A leucine on one loop of the target, a DUF2513 domain-containing protein from Burkholderiaceae, stood out at this site, ringed by side chains of an 80-residue minibinder.

The target sequence: MPDAENIDRFNKIASETFAMLYSYFPQGCNFGPEDFDIPKDQFGGVTRDDAAFVFSTVKWLEEEGYLRTKGASLAGDFHGTVLTGKGLAVLKLVPDALANPAPLGEQIQAAVKSGSLAVAKTLLTTALDVGVKYTLARAGFPA

The starting binder: MDEEEIKDDEEVIKRKIRRKFRNKEVGKNWYKLIKKIGPDEVAYIFVSNVLIEEVDEKVLERLRKVAKEELKKQIKKLLQ

That leucine was Leu74, and the binder met it mainly with its first helix and the loop after its third. The first helix also faced the target's acidic Glu34, Asp35 and Asp77, while the second lay against target Phe43. Nothing here was measured; every structure and every effect on binding was predicted. Each round edited the best design so far, which we will call the parent.

## Round 1: Leu51 and Ile52

Under Leu51→Phe and Ile52→Ala, predicted binding was about the same, and the parent stayed. In the binder's loop, Leu51 had rested on target Leu74 and Ala75, while Ile52 had touched target Phe55, Ala75 and Gly76 and made a backbone hydrogen bond with Leu74. Their replacements only grazed the target, and binder Asp9 let go of Leu74 too. The contacts did not explain why such losses cost so little.

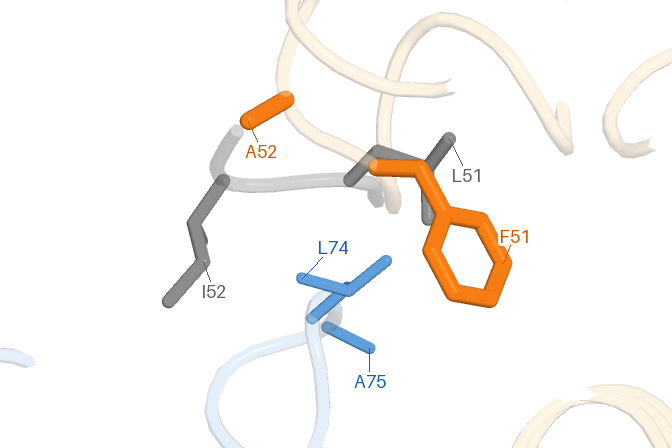
Leu51→Phe and Ile52→Ala near target Leu74 and Ala75, the old binder laid onto the new pose, with old side chains gray, new ones orange and target residues blue. Only one of the repeated predictions is pictured each time, with dashes for its possible hydrogen bonds; the text goes by what most predictions agree on, which may be fewer bonds.

## Round 2: Lys20 and Ile52

Given Lys20→Arg and Ile52→Val, the model expected improved binding. On the first helix, Lys20 had hydrogen-bonded to the backbone of target Phe43 and Gly44. Arginine kept the Phe43 bond, lay against both residues and added a salt bridge to target Glu34. The smaller Val52 kept its hold on target Leu74 and Ala75 but gave up Phe55 and Gly76. Arginine's long reach to the acid plausibly helped, though neither edit was tested alone. Both were carried forward.

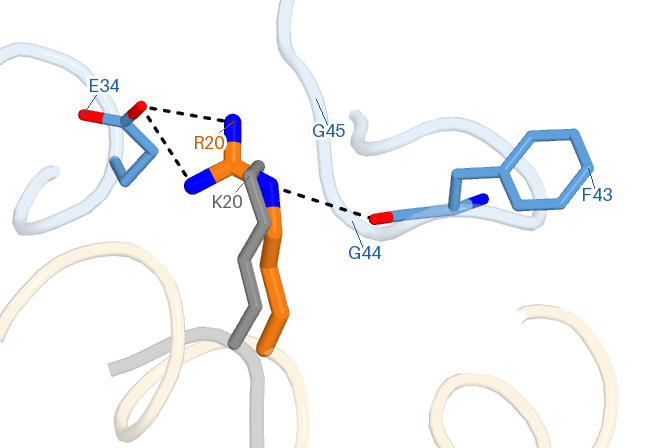
Lys20→Arg beside target Glu34, Phe43, Gly44 and Gly45.

## Round 3: Trp30

The binder carrying Trp30→Tyr matched the parent in predicted binding. On the second helix, either ring leaned on target Phe43 and donated a hydrogen bond to its backbone, which suggested that tyrosine could do the same job. The parent kept tryptophan.

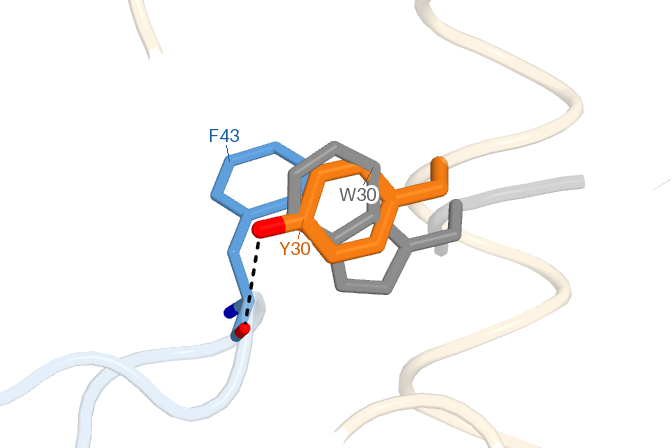
Trp30→Tyr beside target Phe43.

## Round 4: Arg20

Under Arg20→Glu, computed binding was far worse, and the edit was dropped. The model could no longer place the binder reliably, so there were no new contacts to read. Arginine had paired with target Glu34, and an acid in its place probably turned attraction into repulsion. Nor could glutamate's side chain donate the hydrogen bond to target Phe43.

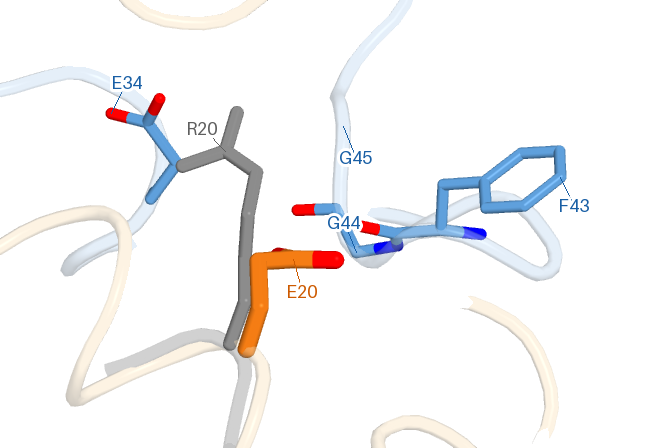
Arg20→Glu laid onto the parent's pose, near target Glu34, Phe43, Gly44 and Gly45.

## Round 5: Leu63

Given Leu63→Ile, the model expected essentially unaltered binding. This fourth-helix position only brushed target Leu74 with either side chain, so exchanging similar hydrophobic residues presumably mattered little. Binder Leu51 settled against target Ala75, but the parent stood.

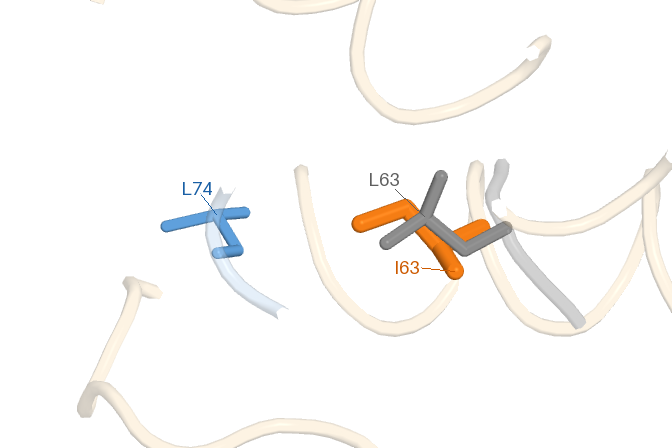
Leu63→Ile near target Leu74.

## Round 6: Lys16 and Val59

With Lys16→His and Val59→Ile, the binder fell short of the parent in predicted binding, and neither edit was kept. From the first helix, Lys16 had formed salt bridges with target Glu34 and Asp77. Histidine, shorter and mostly neutral, touched target Ala75 and hydrogen-bonded to Asp77, but formed no salt bridge. On the fourth helix, position 59 lost its faint contact with target Leu74. The missing charge seemed the likelier cause, although the paired edits left that open.

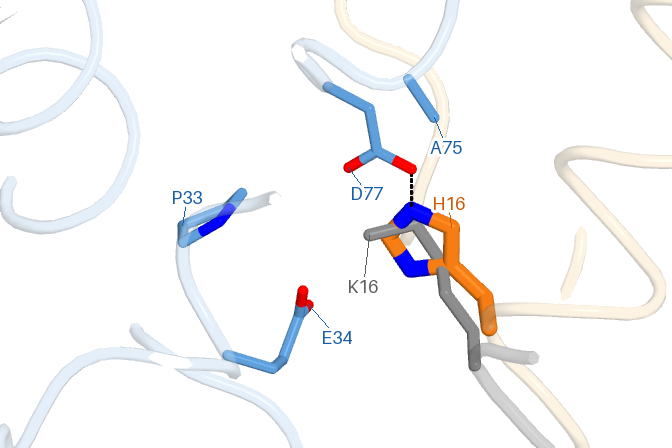
Lys16→His among target Pro33, Glu34, Ala75 and Asp77.

## Round 7: Arg20 and Asn29

Under Arg20→His and Asn29→Asp, modelled binding was far worse, and the pair was discarded. No dependable complex emerged. In the parent, Arg20 had reached target Glu34, while Asn29, on the second helix, had touched target Phe43 and hydrogen-bonded to the Gln42 backbone. Histidine likely sacrificed the salt bridge, and aspartate lacked asparagine's donor group. Either change could have been responsible.

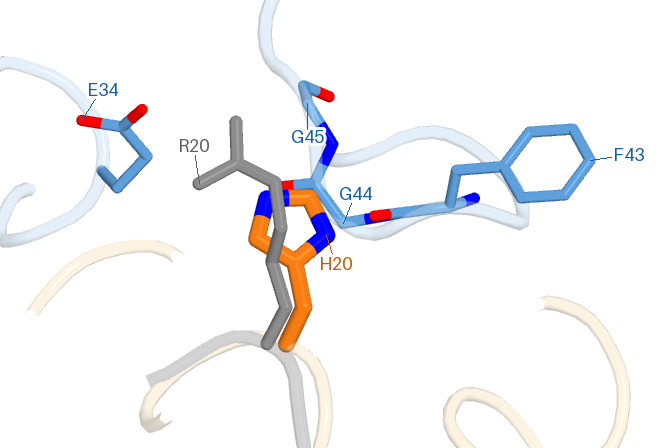
Arg20→His laid onto the parent's pose, near target Glu34, Phe43, Gly44 and Gly45.

## Round 8: Asp9

Given Asp9→Asn, the model expected stronger binding, and this became the parent. Both versions of this first-helix residue lay against target Leu74 and hydrogen-bonded to its backbone. Nearby, binder Lys16 and Leu51 gained contact with target Ala75, although binder Arg15 lost a salt bridge to target Asp77. A neutral amide may have been easier than a charge to bury beside a leucine, particularly on a target with acids close by.

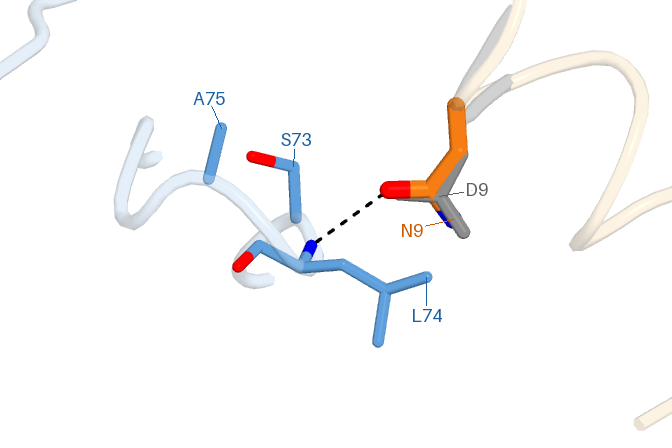
Asp9→Asn beside target Ser73, Leu74 and Ala75, the old binder laid onto the new pose.

## Round 9: Asn49 and Leu63

The binder carrying Asn49→Val and Leu63→Pro fell far below the parent in predicted binding and was set aside. Its position on the target became uncertain. Asn49, on the third helix, had only skimmed target Arg48, as Leu63 had skimmed target Leu74, so lost contacts explained little. Proline may have disrupted the fourth helix, but valine could also have contributed.

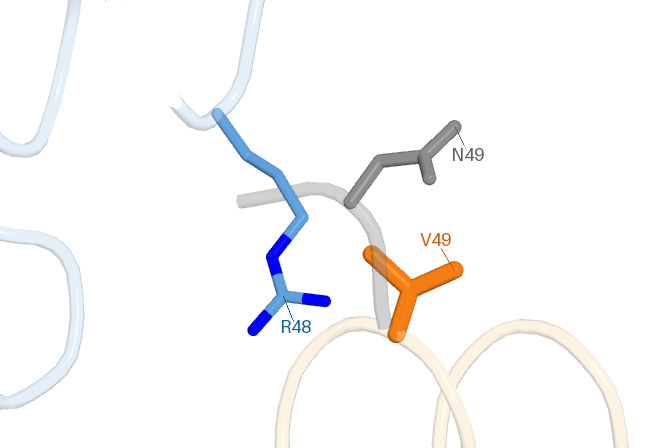
Asn49→Val laid onto the parent's pose, near target Arg48.

## Round 10: Val50

Under Val50→Thr, predicted binding hardly moved, and valine stayed. At the end of the third helix, it had made only glancing contact with target Leu74 and Ala75, and threonine just reached Ala75. So marginal a position apparently accepted a polar side chain of similar shape.

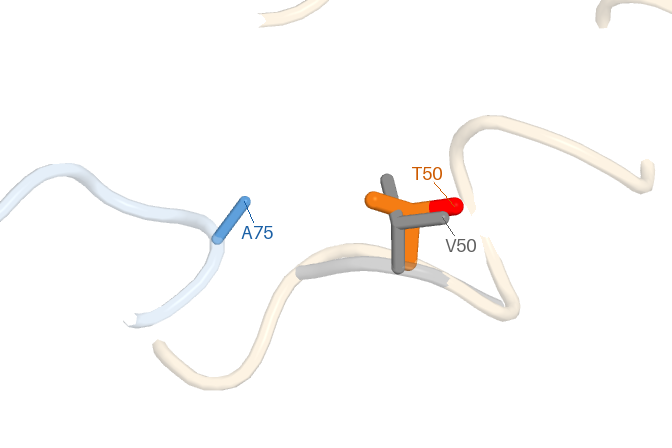
Val50→Thr near target Ala75.

## Round 11: Leu51

Given Leu51→Gln, the model expected greatly diminished binding, so leucine remained. It had covered target Leu74 and Ala75, whereas glutamine scarcely met Leu74. Binder Asn9 also lost its hydrogen bond to that leucine, and binder Val55 lost its packing there. Recall that phenylalanine had been tolerated at position 51, alongside another edit and with little contact. Hydrophobic character therefore seemed to matter more than exact shape.

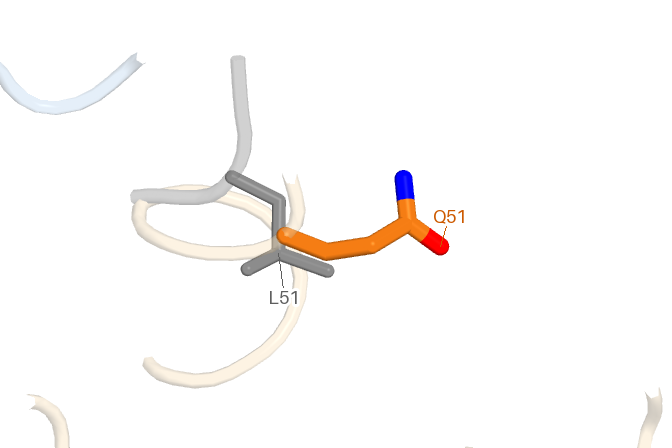
Leu51→Gln, the old binder laid onto the new pose, with no target residue near enough to draw.

## Round 12: Arg20

With Arg20→Gln, the binder trailed far behind the parent in computed binding, and arginine was retained. The model found no convincing arrangement for the complex. Glutamine could in principle donate a hydrogen bond to target Phe43, but could not form the salt bridge to Glu34. Since only lysine and arginine had supported a well-defined complex, positive charge looked important here.

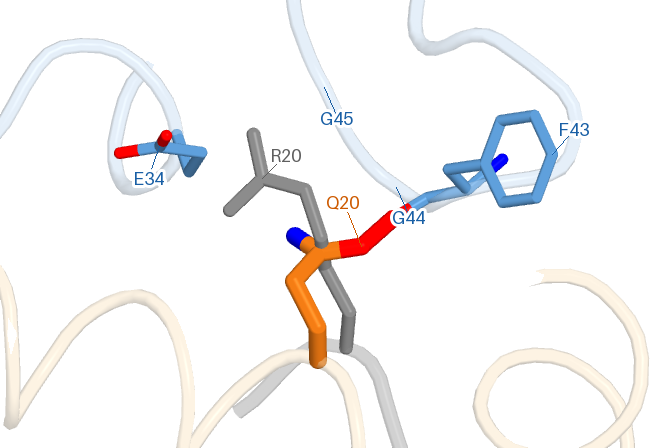
Arg20→Gln with target Glu34, Phe43, Gly44 and Gly45.

## Round 13: Lys16

Under Lys16→Tyr, predicted binding was far worse, and the edit was rejected. Tyrosine still touched target Ala75, but the salt bridges to target Glu34 and Asp77 were gone. Binder Arg19 picked up Glu34 without rescuing the design. A bulky neutral ring was probably a poor fit between these acids.

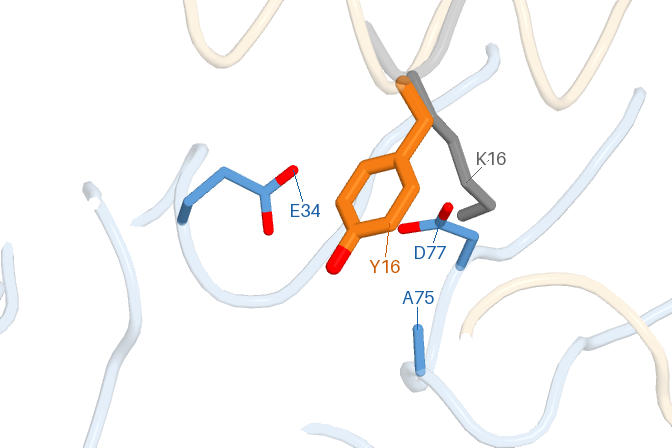
Lys16→Tyr near target Glu34, Ala75 and Asp77, the old binder laid onto the new pose.

## Round 14: Lys16 and Ser48

Given Lys16→Met and Ser48→Gln, the model expected weaker binding, and the parent was unchanged. Methionine, flexible like lysine but uncharged, merely grazed target Glu34 and Ala75. On the third helix, position 48 lost a faint contact with target Arg48. Binder Arg15 and Arg19 paired with target Asp77, yet apparently could not stand in for Lys16. That fitted the other edits of this lysine, though Gln48 may have played a part.

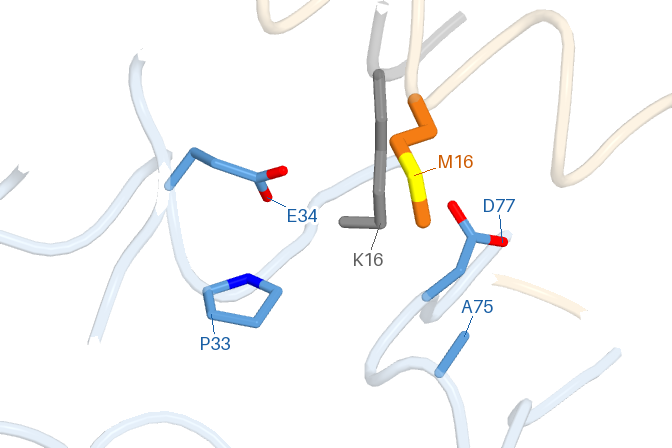
Lys16→Met among target Pro33, Glu34, Ala75 and Asp77.

## Round 15: Glu53

The binder carrying Glu53→Leu outperformed the parent in predicted binding and replaced it. In the binder's loop, glutamate had hovered at the edge of target Phe55 and Leu74. Leucine nestled against both, and its backbone hydrogen-bonded to that of Leu74. Next door, binder Val52 gained contact with target Ala52. A nonpolar side chain likely let the loop sit closer to this hydrophobic patch.

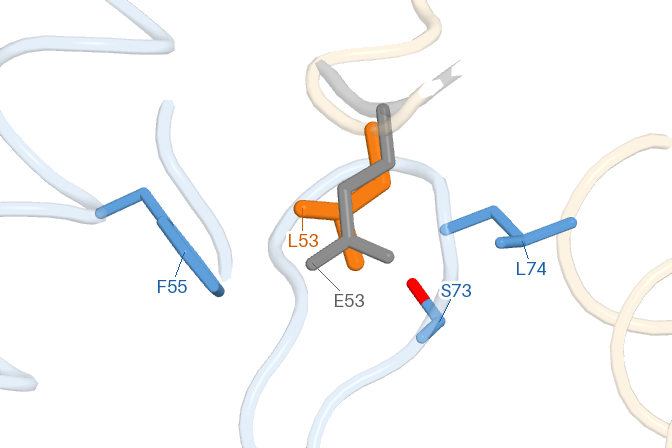
Glu53→Leu beside target Phe55, Ser73 and Leu74.

## Round 16: Asn49

Under Asn49→Glu, modelled binding was far worse, and asparagine stayed. A light touch on target Arg48 gave way to one on target Ala75, and binder Val52 slipped off target Ala52, while binder Arg19 and Arg20 actually gained contacts. These small shifts did not account for so large a drop.

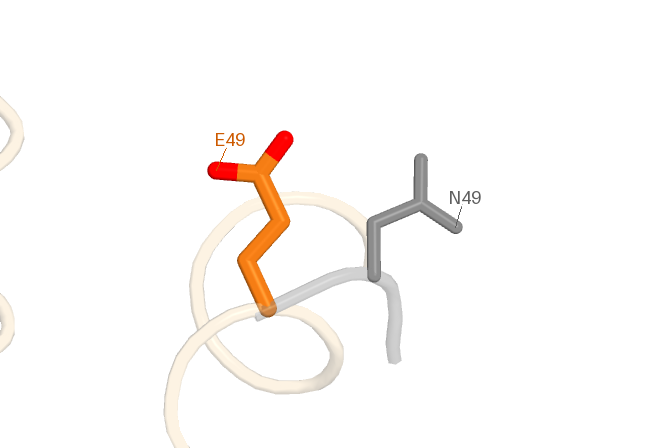
Asn49→Glu, the old binder laid onto the new pose, with no target residue near enough to draw.

## Round 17: Trp30

Given Trp30→Tyr, now on the updated parent, the model again expected much the same binding. Tyrosine preserved the packing and the hydrogen bond to target Phe43. Binder Val26 lost contact with target Gly44, and binder Val52 with target Ala52, at no evident cost. Tryptophan remained.

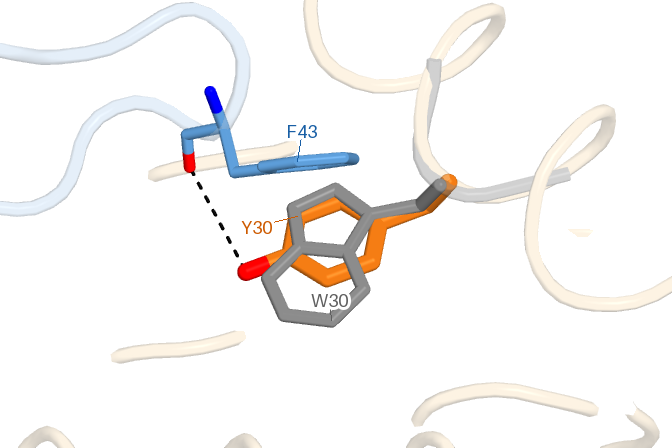
Trp30→Tyr next to target Phe43.

## Round 18: Glu54

With Glu54→Pro, the binder ran level with the parent in predicted binding, and the edit was not adopted. Glutamate had made no lasting contact, and proline only brushed target Leu74. This loop position could apparently accommodate a more rigid backbone.

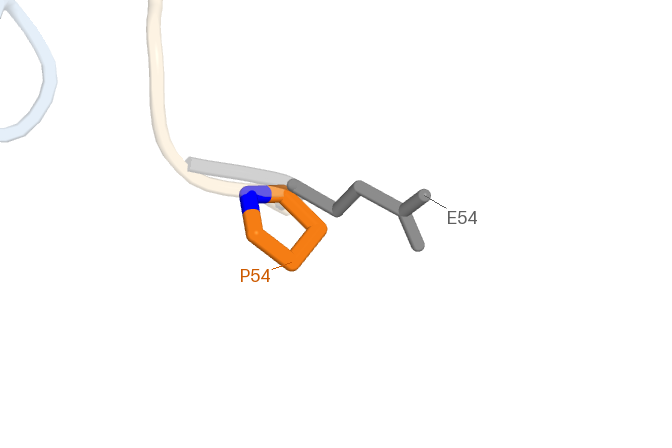
Glu54→Pro, with no target residue near enough to draw.

## The final design

The best design carried Asp9→Asn, Lys20→Arg, Ile52→Val and Glu53→Leu. It was predicted to bind far better than the start, with a confidently modelled interface.

Its sequence: MDEEEIKDNEEVIKRKIRRRFRNKEVGKNWYKLIKKIGPDEVAYIFVSNVLVLEVDEKVLERLRKVAKEELKKQIKKLLQ

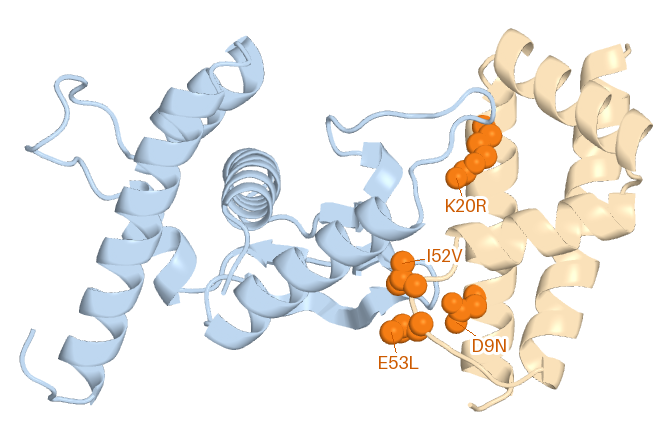
The final complex, target pale blue and binder pale orange, with side chains that differ from the start as orange spheres.

So what did this target want from a binder? At its acidic patch, the predictions favored long, positive side chains: binder Lys16 between target Glu34 and Asp77, and Arg20 on Glu34, with the unedited Arg19 pairing with target Asp35. Around target Phe43, they accepted an aromatic hydrogen-bond donor at binder position 30, tryptophan or tyrosine, flanked by Val26, Asn29 and Leu33.

Around target Leu74, Ala75 and Phe55, they favored a neutral amide at binder position 9 and a hydrophobic binder loop of Leu51, Val52, Leu53 and Val55, with positions 52 and 53 bonded backbone to backbone with Leu74.

The predictions argued against removing the positive charge at binder position 16 or 20, making position 51 polar, or leaving acids at 9 and 53. They also disfavored glutamate at 49 and, less certainly because the edits came together, valine there or proline at 63.